# Fitting a minibinder to a Vibrio anguillarum outer membrane barrel

The surface this binder covers is a broad, mostly hydrophobic stretch of beta strands, together with nearby loops and a short helix, on an outer membrane beta-barrel protein from Vibrio anguillarum. The binder is a 93-residue miniprotein with three helices. All structures and binding effects here come from computation rather than measurement.

Target sequence: MLFFSLIAPFASAAPYIGLEFGAGGTNATGLHADEKAAQDELEKVGQFKLYGVKYIKDNLRSYFFYQGVASPEVKQNGLDLQNESTQFGLGLDYLHYFSGKFYGLAGVSVGYHNSEFTLSIPSDSFSMNAKDSGMMYEASLGLGYRFGNHFSMEGGYRYGFYEQKFALAEEGTITLKNPSLIYLGFGYKF

Starting binder: DKKKDKIEKLLDLIKRMIAIFKAFIKADHHHHDDKKKEELIDKFDDVLKEFLELLKEVDRESFRKFFSFIYNNFGDLFKQVLEIIIEDIKNDN

The predicted pose of the binder on its target:
Amino acid sequence: MLFFSLIAPFASAAPYIGLEFGAGGTNATGLHADEKAAQDELEKVGQFKLYGVKYIKDNLRSYFFYQGVASPEVKQNGLDLQNESTQFGLGLDYLHYFSGKFYGLAGVSVGYHNSEFTLSIPSDSFSMNAKDSGMMYEASLGLGYRFGNHFSMEGGYRYGFYEQKFALAEEGTITLKNPSLIYLGFGYKF
Amino acid sequence: DKKKDKIEKLLDLIKRMIAIFKAFIKADHHHHDDKKKEELIDKFDDVLKEFLELLKEVDRESFRKFFSFIYNNFGDLFKQVLEIIIEDIKNDN
């Protein structure tokens, strides 16, 4: 299944669309002490979010979102680690306008994550895979700037209240907890 | 690495959207040219639709490359956003 195959229905139905890019980290446990370099890379997080927005009031908006969250490519001493998650949900943002263009925002969201972790040793043709899914919650604080009636830019901080637990048989459980990131969002009204 | 792949096409589309966005801000502030602004909105809409269609084709292998690129280039994107906002504030005086 393609990761973004469900985008078209949401994008064509929303009067406002937002795109977000994020970068930050998470907290990994379950790796051995001598895997510090792999842990450091696994704890790095990139994000892409697509969302459709409806303003209920000037200072209150709801949205549905579809997002991907993944570690960068992790290849350390012949070890290949993959951490990726596809997520969707609903959110609510409160906006406080400092001026006609400049605003702050605070938001919360609830969603569902579908996550996958893969550990490979290509030289030995060895591969292990685990999946995890469940509810997820996020909170965000940010600032935004409006450019006329069609465009906006937002930046802020997002914290995830959820865990991803990957049971890797005899290798144990790897847990990624509470990702946090800085995001940049771009809003567009059709 | 000189061959355009799916990820390079996505990044090129992002760059084109940023360029259109910058042109829109200039048309709004310096010229107040409603015709030019509508042309830029139409162009942006076309590029956005192309971007969204290409996203549907992202598979697992492309997924890793895309997010690795986002992580590694986030700082440059952040700097561009700040420059755009600062310039708009200056022109609003």

Each mutant carries one or more swaps in the binder and is compared with the baseline, the best design up to that point.

## V81->P

Is the binder predicted to bind better with V81->P? No, worse. Valine in helix 3 rests against the target's M153, L184 and F186, while proline reaches only M153. The binder's nearby L77 and I84 also lose contacts. Proline lacks a backbone hydrogen-bond donor, so it probably distorts this part of the helix.

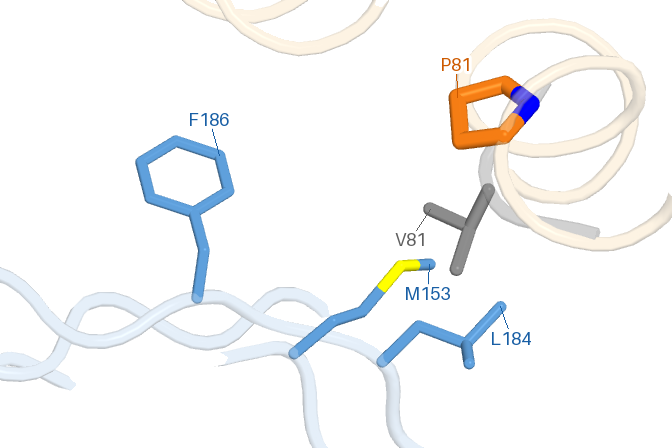
V81->P beside target M153, L184 and F186, with the old side chain gray, the new one orange and target residues blue. Here and below, any dashes link polar atoms that lie close in one sampled model; the text goes by what most predictions agree on, which may be fewer bonds.

## I25->Y/V58->Y

Is predicted binding gained or reduced with I25->Y/V58->Y? Reduced, by a wide margin. Position 25 in helix 1 touches target F147 either way. In the loop after helix 2, Y58 gains target M1 and a hydrogen bond to E84 but gives up valine's backbone hydrogen bond with F3. The binder's L48 also leaves target Y188 and F190. The added bulk may shift the binder, though neither swap is tested alone.

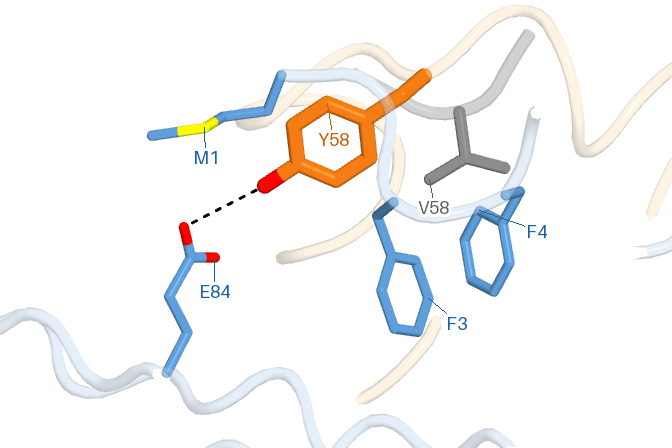
V58->Y with target M1, F3, F4 and E84.

## R60->K

Which is expected to bind more strongly, R60->K or the baseline? Neither; they look equivalent, and the baseline stays. Lysine in helix 3 keeps arginine's salt bridges to target E84 and E116 but drops its hydrogen bonds to Q82 and T118. This suggests that the positive charge matters more than those bonds.

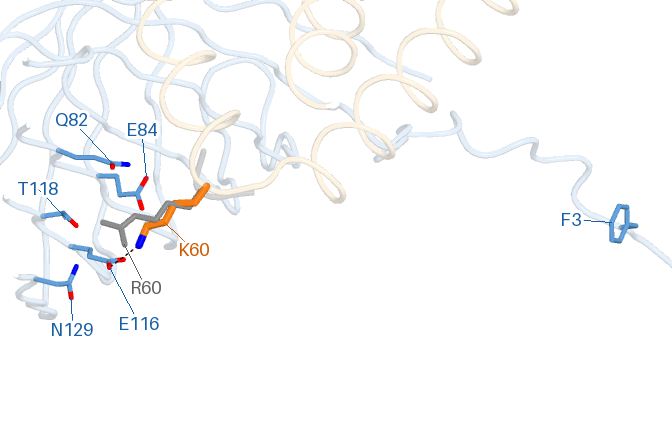
R60->K with target F3, Q82, E84, E116, T118 and N129.

## R60->E/R64->K

Is the R60->E/R64->K mutant predicted to bind worse than the baseline? Yes, worse. E60 replaces the salt bridges with a negative charge close to target E84. One helical turn along, K64 still touches target Q82 but loses E73 and the salt bridge to D80. Repulsion at position 60 is a plausible cause, although K64 may contribute.

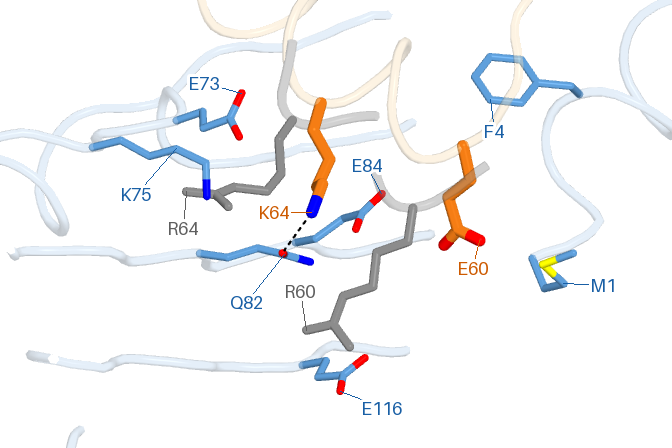
R60->E/R64->K with target M1, F4, E73, K75, Q82, E84 and E116.

## R64->Y/S68->F

Does R64->Y/S68->F improve predicted binding? No, it is far worse. In helix 3, Y64 lies against target Q82 and E84, without arginine's salt bridge to D80. F68 spreads over target S71, P72 and E73, where serine meets only P72. The binder's V58 and F67 lose target F4. Large rings may suit this polar edge poorly, but their effects cannot be separated.

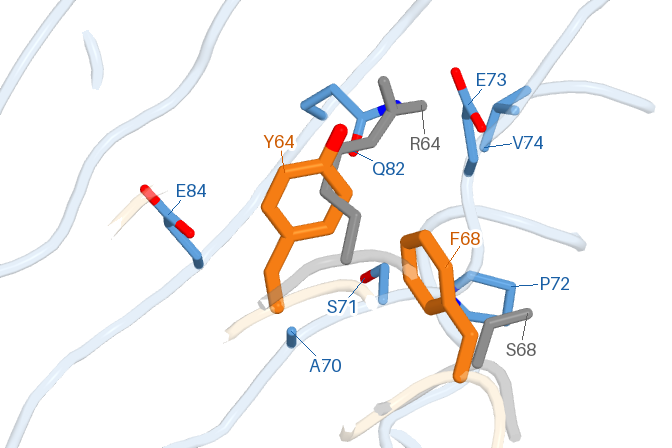
R64->Y/S68->F with target A70, S71, P72, E73, V74, Q82 and E84.

## F21->L

Does F21->L raise or lower predicted binding? It raises it, and this mutant becomes the baseline. The binder's leucine in helix 1 keeps target F147 and F151 but lets go of M153, while the binder's F24 gains target G148. A smaller hydrophobic side chain may let the helix settle more comfortably, though the contacts alone do not explain the gain.

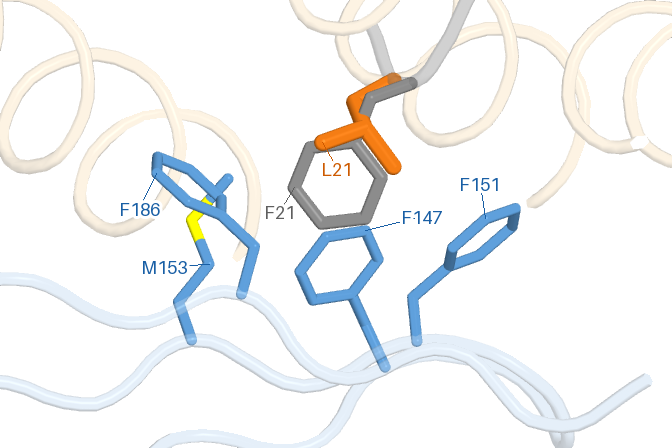
Binder F21->L with target F147, F151, M153 and F186.

## I85->Q/I89->Y

Rank I85->Q/I89->Y against the baseline: which is predicted to bind more strongly? The baseline, by far. Both isoleucines, late in helix 3, press against target Y145. Q85 retains only target M153, and Y89 merely grazes Y145. Losing this nonpolar cover probably accounts for the drop, with each swap's share unknown.

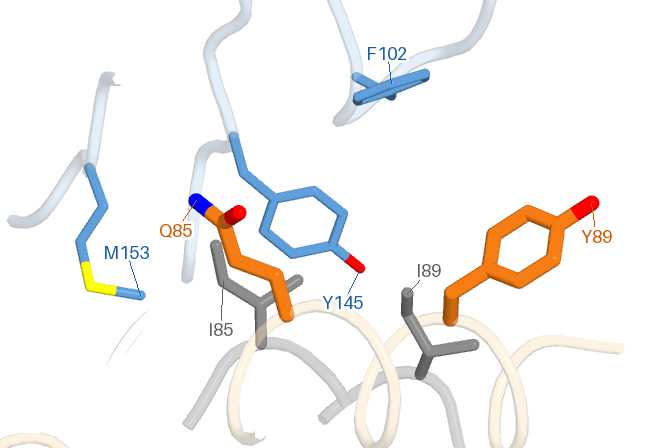
I85->Q/I89->Y with target F102, Y145 and M153.

## F51->L/K56->R

Is the F51->L/K56->R mutant expected to bind worse than the baseline? No, they are comparable, and the swaps are not kept. In helix 2, L51 holds target L19 but loses F48, which the binder's F63 picks up. R56 stays against target A8 and adds a hydrogen bond to the backbone of S5. These conservative changes may each be minor, or may cancel.

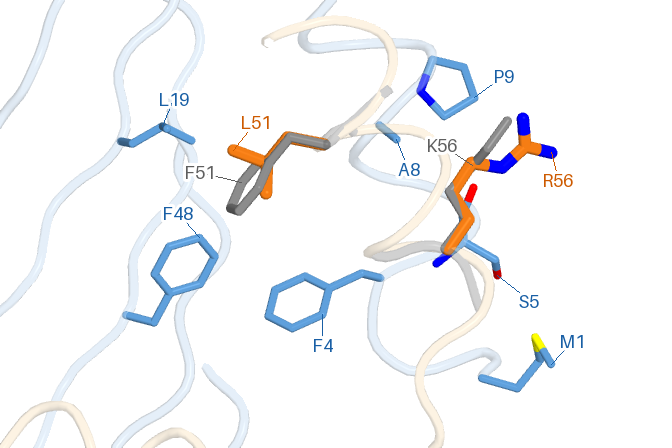
F51->L/K56->R with target M1, F4, S5, A8, P9, L19 and F48.

## D34->E

Is the binder predicted to bind better with D34->E? No, about the same, so D34 stays. Neither acid at this helix 2 position makes lasting contact with the target, and the charge is unchanged, so there is probably little to gain or lose.

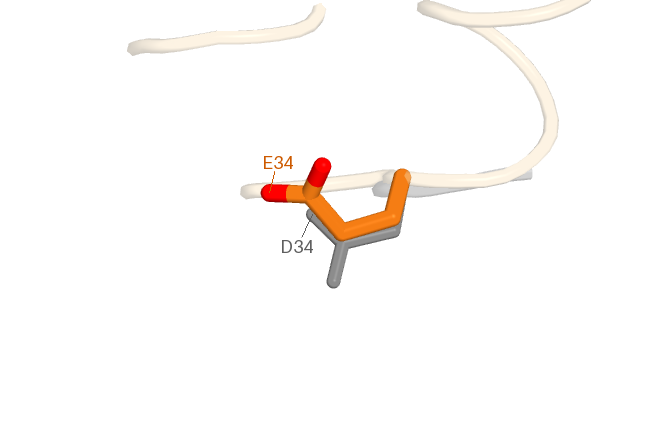
D34->E, with no target residue near enough to draw.

## R60->K in the L21 background

Is predicted binding gained or reduced with R60->K now that the binder carries L21? Neither; it is unchanged, and arginine stays. Both side chains lie against target E84 and form salt bridges with E84 and E116. Again, either positive residue seems to serve.

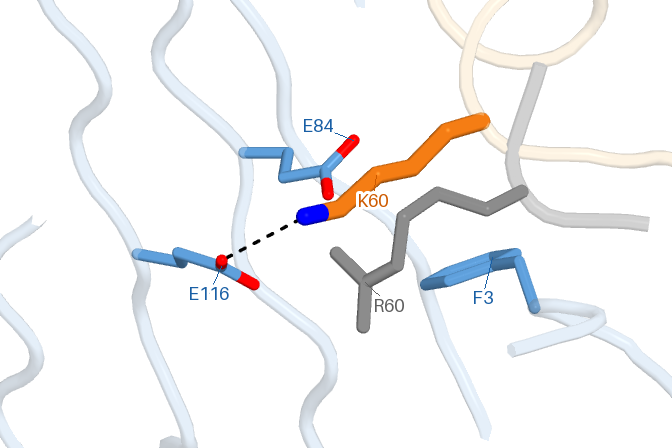
R60->K with target F3, E84 and E116.

## D45->E/V81->A

Which is expected to bind more strongly, D45->E/V81->A or the baseline? The mutant appears stronger and becomes the baseline. E45 in helix 2 preserves aspartate's hydrogen bond to target Y188 and its contacts with Y188 and F190. A81 keeps target L184 and F186 but loses M153, and the binder's I41 gains target Y188. Both new residues favor helices more than the old ones do, which may help, but neither can be credited alone.

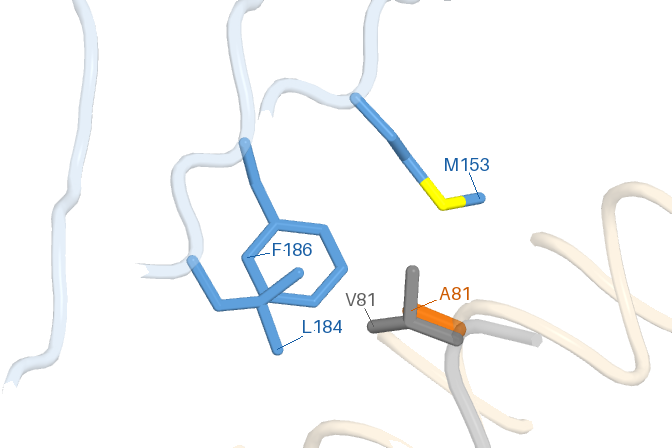
V81->A with target M153, L184 and F186.

## L21->F

Is the L21->F mutant predicted to bind worse than the baseline? Yes, worse. The restored ring reaches target M153 again, alongside F147 and F151. However, the binder's F24 loses target G148, and its L48 loses target L19 and Y188. Leucine is thus preferred in both backgrounds, perhaps because phenylalanine's bulk displaces other contacts.

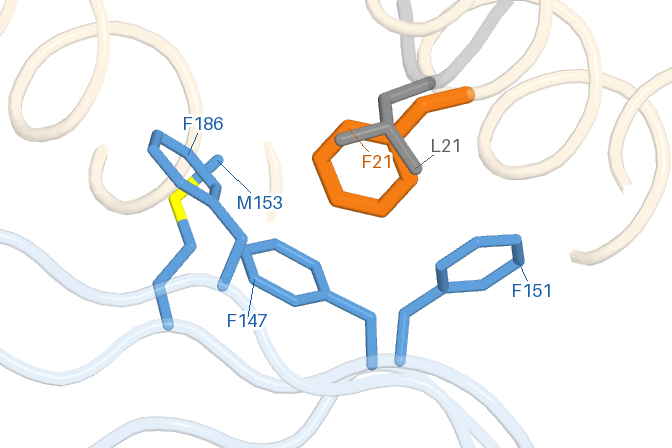
Binder L21->F with target F147, F151, M153 and F186.

## I14->T/I41->A

Does I14->T/I41->A improve predicted binding? No, it is worse. T14 in helix 1 still touches target F21, but brings a hydroxyl to an aromatic surface. A41 in helix 2 keeps target H150 and F151 while losing Y188. Both swaps remove nonpolar surface, and this mutant alone cannot show which matters.

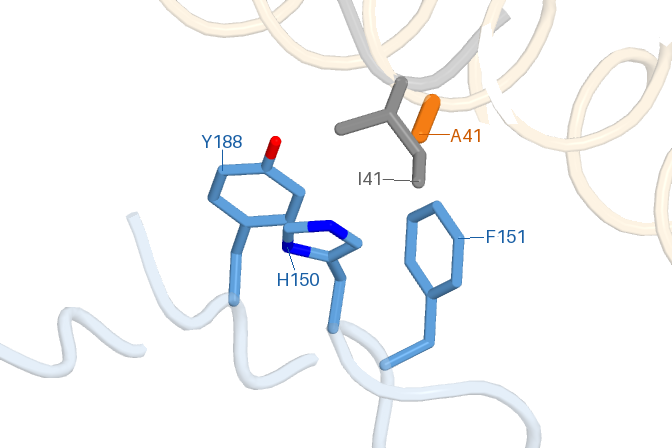
I41->A with target H150, F151 and Y188.

## K56->I/R64->Y

Does K56->I/R64->Y raise or lower predicted binding? It lowers it sharply. Lysine lies along target I7 and A8, whereas the shorter, branched I56 finds no stable contact. Y64 touches target A70, E73 and Q82 but forfeits arginine's hydrogen bond to Q82. Both mutants containing Y64 fare much worse, which casts suspicion on it, though it always comes with another swap.

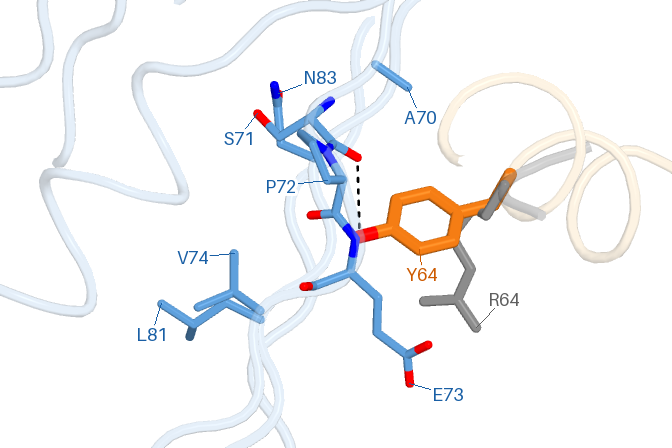
R64->Y with target A70, S71, P72, E73, V74, L81 and N83.

## I41->A

Rank I41->A against the baseline: which is predicted to bind more strongly? Neither; they look equivalent, so I41 stays. Alanine keeps target F151 and gives up H150 and Y188 at no evident cost. The drop with I14->T/I41->A therefore probably comes from T14, or from the combination.

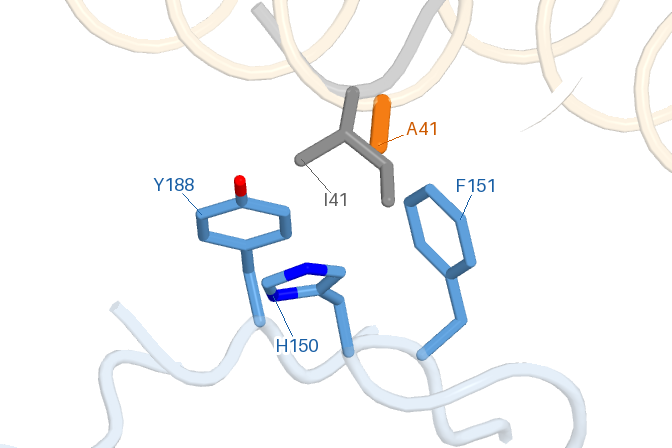
I41->A with target H150, F151 and Y188.

## The resulting design

The best design carries F21->L/D45->E/V81->A. It is predicted to bind far better than the starting binder, and its interface is modelled with confidence.

Final binder: DKKKDKIEKLLDLIKRMIAILKAFIKADHHHHDDKKKEELIDKFEDVLKEFLELLKEVDRESFRKFFSFIYNNFGDLFKQALEIIIEDIKNDN

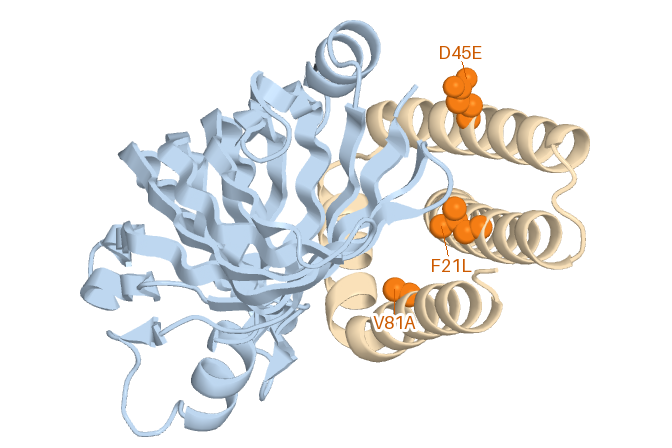
The final complex, with the target pale blue, the binder pale orange and the side chains that differ from the start as orange spheres.

## What this target wants from a binder

The predictions favor a long hydrophobic face with side chains of well-matched size. In the model, the binder's F63, F67, I70, Y71 and F74 form its center, covering target residues that include F21, A23, F48 and L184, although none of these binder positions is varied. Leucine beats phenylalanine at binder position 21, against target F147 and F151. Isoleucines appear to suit position 14, against target F21, and positions 85 and 89, against target Y145. E45 and A81 are favored as a pair, beside target Y188 and L184 respectively.

At the polar edge, the predictions favor arginine or lysine at binder position 60, facing target E84 and E116, and keeping K56 and R64. Binder positions 34 and 41 tolerate the swaps tried.

They argue against proline at binder position 81 and, on the weaker evidence of paired swaps, against an acid at 60, polar residues at 14 or 85, and new aromatic rings at 25, 58, 64, 68 or 89.